# Designing a minibinder against a bacterial SRPBCC protein

A tryptophan stood out at the binding site of this bacterial SRPBCC family protein. It sat in a short helix, with nonpolar side chains and several basic residues nearby. The binder was an 83-residue helical miniprotein. Nothing here was measured experimentally: both the structures and the binding effects were computational predictions.

Target sequence: MWLSVRPADIGFVDRARHRFTYDYRVAASATEVFEAVSDPEAFARWFPDLRAARWLTVAPHGAGSVREVALKLIAVRERVLAYEPGRRFAFTITGANRPLLAKMVEDFRLTARDDGTTRVQWTVAYRPLLWARPIAPLVRPIFGRLFERATERLIAHHAG

Starting binder: EPVTEEELREVAAEFFDELAEWIEEGENGDEEEIEDARQMVEAYRRDPDYFFDFENFDEETREIFYPMFALMFGFLRFLRRRR

Structure prediction before any mutation:
Amino acid sequence: MWLSVRPADIGFVDRARHRFTYDYRVAASATEVFEAVSDPEAFARWFPDLRAARWLTVAPHGAGSVREVALKLIAVRERVLAYEPGRRFAFTITGANRPLLAKMVEDFRLTARDDGTTRVQWTVAYRPLLWARPIAPLVRPIFGRLFERATERLIAHHAG
Amino acid sequence: EPVTEEELREVAAEFFDELAEWIEEGENGDEEEIEDARQMVEAYRRDPDYFFDFENFDEETREIFYPMFALMFGFLRFLRRRR
């Protein structure tokens, strides 16, 4: 069952009380990394526990496009907020199949380096639903481990 | 602690009855929280069986998440009963 999640603007990345932040380097160009995180087929090749990913909106894709991602634990619908090839891919959650999230924005900031690698700054900013707050300390490490595995896999995906 | 789907459904039914009452009291709540709660009650009441369709959970995942969801649904009910 799809539950609506209240969309947030990109500024929520800086306002949210709860966040995960990752800052790492990938041995690939910024264009390659952008495709790896934005294109559902590419995304499905590396993201852990991903069962399916697809665009729900028709091409061409950009801000306002909607992507559906089904993971082992949760499925979400994501509306694109920033679509800047090689520089930034960000989205707000607009639907989920678990009653956990009030708001969430994910923001991938990409910086090309002179040696051909890319710096990735990934932020997951969120607010749990009121009734999910008592279990939030239990839920956080589960998703934190998932995001840590995702970071490790993206790095490994492009390593030599 | 293992929780069966039946136990989860029982705690959830009480939770959503209490959440519906909280919505009716709504002048004291945050507008977004009230609207989120209203949507959730509506979704649950439309199809309670589908709301708990965990077909995407394997056995290991169910053993972790069923107790957590039961705790989430039971927490509000316990607080309201004690008042």

Each design was made from the best one so far, the parent sequence, and compared with it.

## The nonpolar face and its surroundings

The first design combined F15Y, I64M and F69E. Binder F15 had packed on that tryptophan, target W131, while I64 grazed target I142 and F69 lay against target R98. With these mutations, predicted binding appeared greatly diminished. No reliable pose emerged. Adding a hydroxyl and a charge at packing positions may have been costly, but the effects could not be separated.

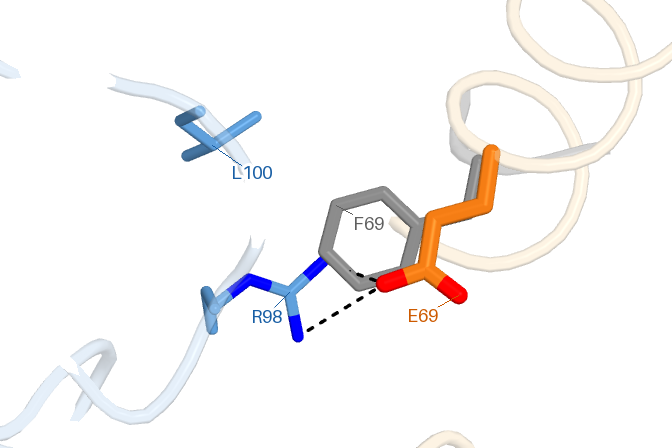
F69E is shown near target R98 and L100, with the old side chain gray, the new one orange and target residues blue. Each close-up shows one of several predicted models, with close polar atoms joined by dashes; the description keeps to bonds found in a majority of the models.

P67R replaced a helix 3 proline that had no steady target contact. The variant was predicted to enhance affinity and became the parent sequence. The arginine made no steady contact either, but the interface shifted: binder A43 met target M1, Y50 met target N97, and the D53 backbone hydrogen-bonded to target R98, which F57 and F69 left. Proline lacks the amide hydrogen used in helical bonding, so removing it may have regularized the helix.

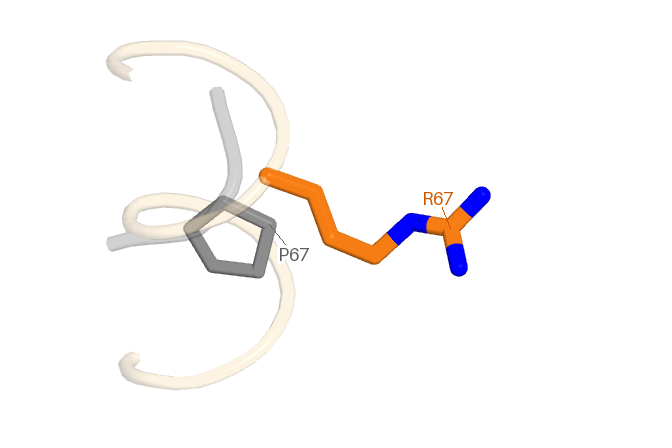
P67R is shown, with no target residue close enough to draw.

E42A removed a helix 2 glutamate with no lasting partner on the target. The model flagged it as probably indistinguishable from the parent sequence, and it was not kept. Alanine also stayed clear, suggesting that this position lay outside the interface.

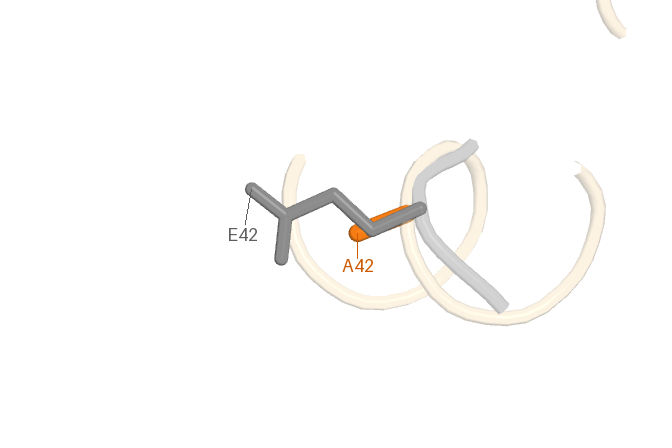
E42A is shown, with no target residue within drawing range.

W22M, R46V and F75L came together. Binder W22 had packed on target L130, R46 had brushed target M1, and F75 had rested on target P134. The computed call was strongly unfavorable. The complex could not be placed with confidence. Losing two aromatic rings might have weakened both the interface and the binder's core, though neither loss was tested alone.

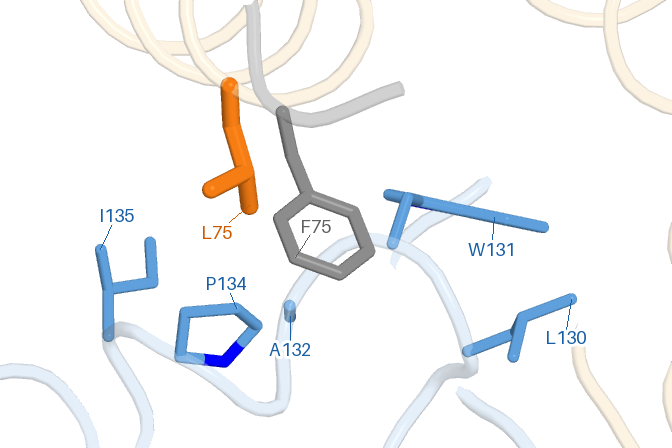
F75L is shown beside target L130, W131, P134 and I135.

## Helix 2 and the target's basic patch

The next design carried E32R, Q39M and F69R. Binder E32 had formed salt bridges with target R6, K103 and R127. Q39 had packed on target L3 and S4 and hydrogen-bonded to the S4 backbone, and F69 had by then settled on target P99 and L100. What these mutations produced, in prediction, was far weaker binding. There was no dependable pose. An arginine facing a basic patch should be repelled, although the other mutations could also have contributed.

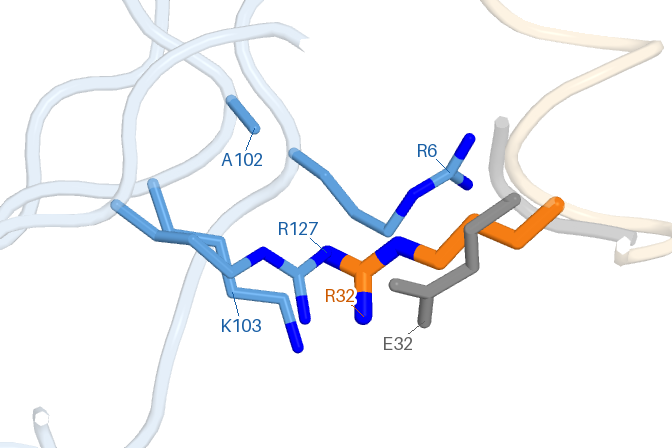
E32R is shown near target R6, K103 and R127, with the variant laid onto the earlier design's pose.

E32D shortened the same salt-bridging side chain while keeping its charge. With this mutation, modelled binding was likely to be comparable, and the parent sequence stayed. Aspartate held target R6 but no longer reached K103 or R127, so those bridges apparently added little.

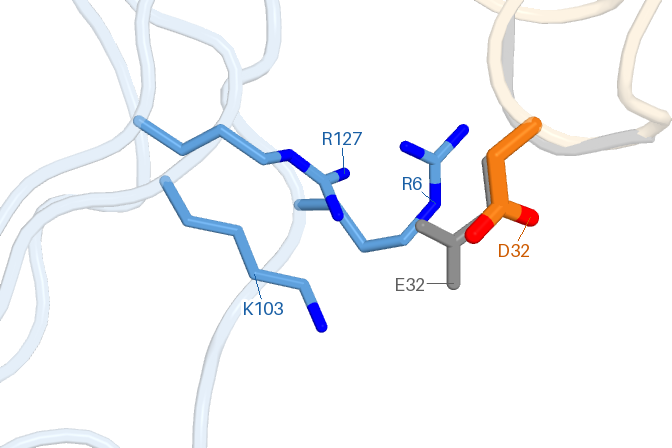
E32D is shown with target R6, K103 and R127.

E32D was then combined with W22F and D36M. Binder W22 had rested on target L130, while D36 had paired with target R6 and packed on L129. In the presence of all three, predicted binding appeared greatly enhanced, and this became the parent sequence.

Binder M36 nestled among target L3, V5, P99, L129 and W131, and F22 touched both L130 and W131. D32 kept its bridge to target R6. Binder D30 gained one to target R127, and E33 traded its bridge with target R133 for a hydrogen bond to the L130 backbone. Methionine plausibly suited this greasy pocket better than aspartate, which is costly to strip of water. Since E32D alone had been neutral, the other mutations probably mattered more, but their shares were unknown.

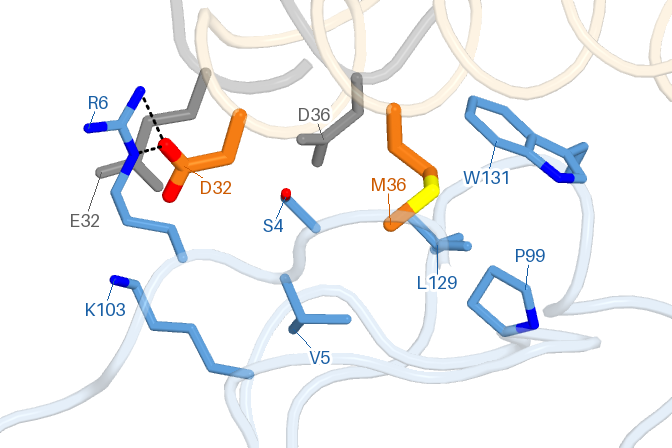
D36M and E32D are shown with target V5, R6, P99, L129 and W131.

## Around target L73, L130 and I135

F57W enlarged a binder loop residue that had packed on target L73 and R98. The variant was predicted to preserve affinity and was not adopted. Tryptophan only skimmed those residues, suggesting that close packing here was not essential.

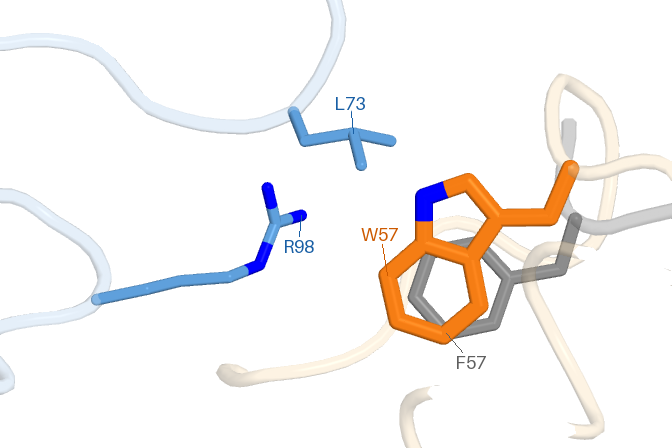
F57W is shown beside target L73 and R98.

E33A, Q39H and M68W followed. Binder E33 had bonded to the target L130 backbone and packed on L130 and W131, Q39 had held target L3 and S4, and M68 had lain on target I135 and V139. The prediction flagged the design as probably much looser than the parent sequence. W68 kept its partners and added target L100, but A33 and H39 made only glancing contacts, and binder D30 lost target R127. Losing the hydrogen bonds to target backbone was a plausible cause, though the bulky tryptophan could not be excluded.

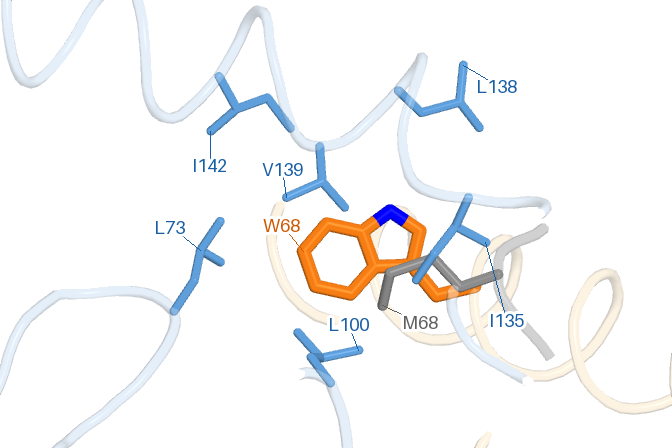
M68W is shown among target L100, I135, L138 and V139.

E33D shortened the glutamate that had touched target L130 and W131. The computed call was neutral, leaving the parent sequence in place. Aspartate gave up W131 but kept its packing and backbone hydrogen bond at L130, which may have been the more useful role.

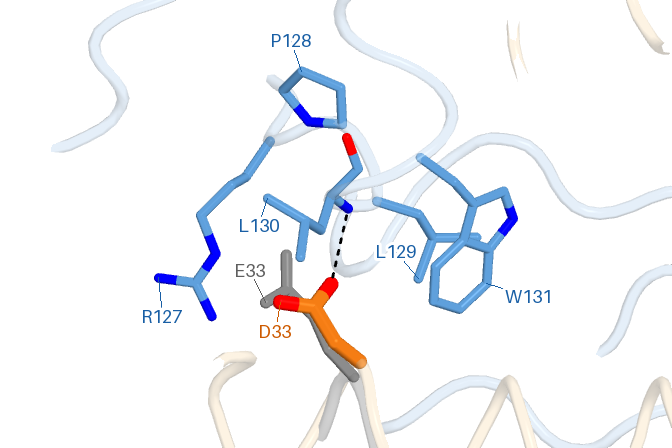
E33D is shown near target L129, L130 and W131.

I64F changed a helix 3 residue that had only grazed target L138. It produced essentially unaltered predicted binding and was set aside. The ring packed on target L138 and I142, so extra contact at this edge evidently did not guarantee a gain.

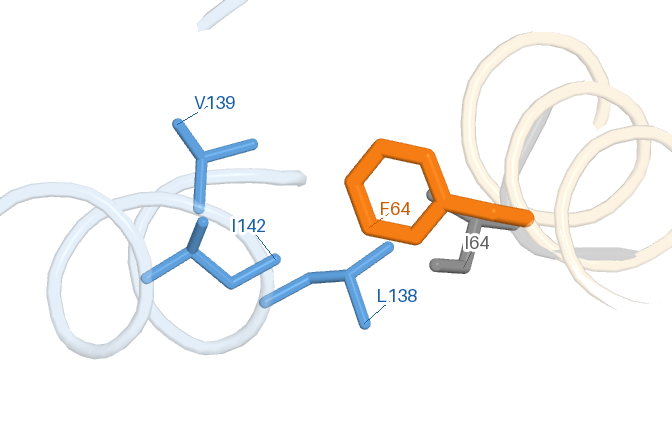
I64F is shown with target L138, V139 and I142.

E33K, A37P and F52W were made together. Binder E33 had bonded to target L130, A37 had packed on target W131, and F52 had brushed target R98. With these mutations, binding was expected to be far poorer. K33 lost the hydrogen bond, and binder D30 again lost target R127. P37 still touched W131, while W52 gained packing on target R98 and P99 and a backbone hydrogen bond to R98. Charge reversal and a proline within helix 2 were both reasonable suspects.

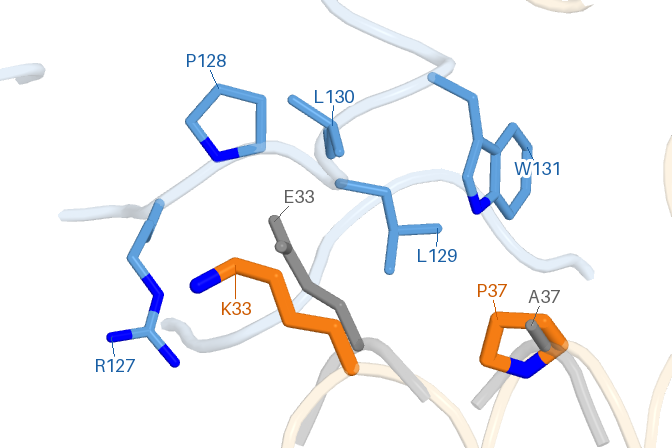
E33K and A37P are shown near target R127, L130 and W131.

## The target's N-terminus and nearby loops

D32E, Q39M and L79G formed the next design. Binder D32 had paired with target R6, Q39 had engaged target L3 and S4, and L79 had just reached target L130. In their presence, modelled binding appeared sharply diminished. E32 kept R6 and regained target R127, whereas M39 and G79 had no steady contacts. Because the two acids had been interchangeable earlier, the likelier causes were the lost glutamine contacts or a helix loosened by glycine.

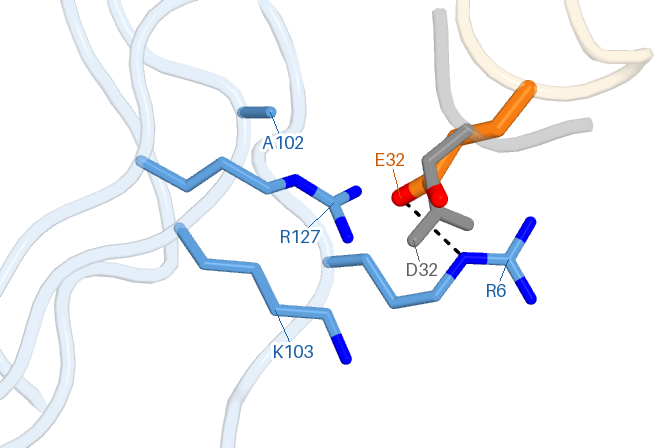
D32E is shown with target R6, K103 and R127.

M40A, Y50V and D53P came next. Binder M40 had packed on target W131, Y50 had hydrogen-bonded to the backbones of target M1 and N97, and D53 had skimmed target R98. The variant was predicted to preserve affinity and was not carried forward. V50 and P53 had no steady contacts, but A40 met target L3 and P99, binder F51 gained target M1 and P99, and F52 gained target R98. This repacking may have offset the losses.

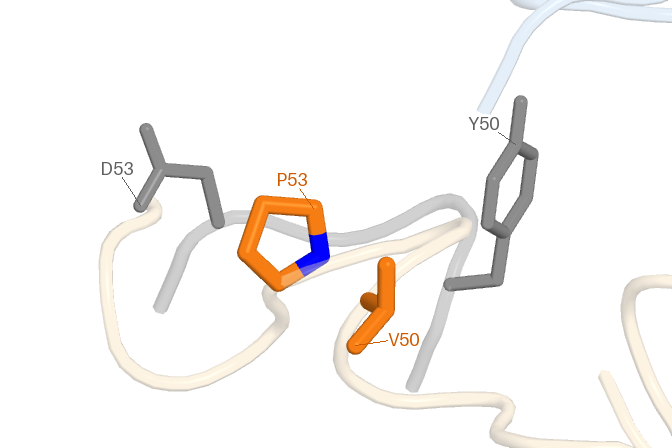
Y50V and D53P are shown with the old binder laid onto the new pose and no target residue close enough to draw.

T61E altered a helix 3 threonine that had packed on target L73. It was flagged as probably looser than the parent sequence in prediction, and was dropped. Glutamate found no steady partner, binder F57 also left L73, and M36 and F65 lost target V5 and R98, respectively. Since the previous design had lost the L73 contacts without penalty, the new charge or the wider rearrangement seemed a likelier cause.

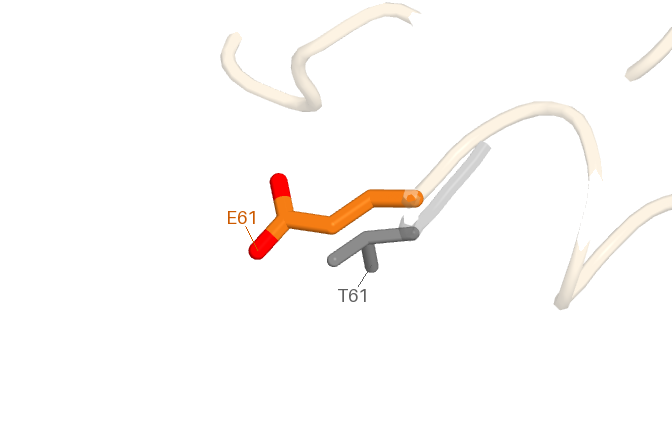
T61E is shown with the old binder laid onto the new pose and no target residue within drawing range.

## What the target wanted

The best design carried W22F, E32D, D36M and P67R. It was predicted to bind far better than the start, with a confidently modelled interface.

Final binder: EPVTEEELREVAAEFFDELAEFIEEGENGDEDEIEMARQMVEAYRRDPDYFFDFENFDEETREIFYRMFALMFGFLRFLRRRR

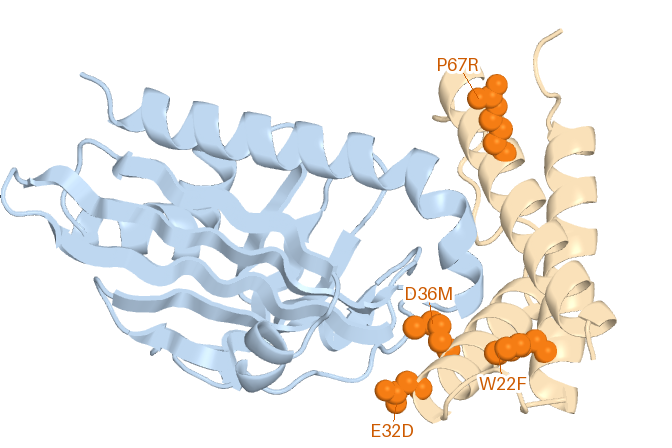
The whole final complex is shown with the target pale blue, the binder pale orange and side chains that differ from the start as orange spheres.

The predictions favored a nonpolar cradle for target W131, formed by binder F15, L19, F22, M36, A37, M72 and L76, with M36 reaching into the adjoining pocket. Binder M68, L71 and F75 extended this surface along the target's P134 to V139 stretch. Position 67, which touched target L138 in the final model, did better as arginine than as proline.

Around that core, the predictions favored acids: binder D30 facing target R127, either acid at 32 facing target R6, and either at 33 bonding to the target L130 backbone. Q39 seemed worth keeping for its bond to target S4, although it was never changed alone. Larger aromatics at binder positions 57 and 64 brought no predicted gain, and glutamate at 61 was disfavored. On the weaker evidence of combined mutations, the predictions also argued against positive charge at 32 or 33, any charge at 69, and proline or glycine within the helices.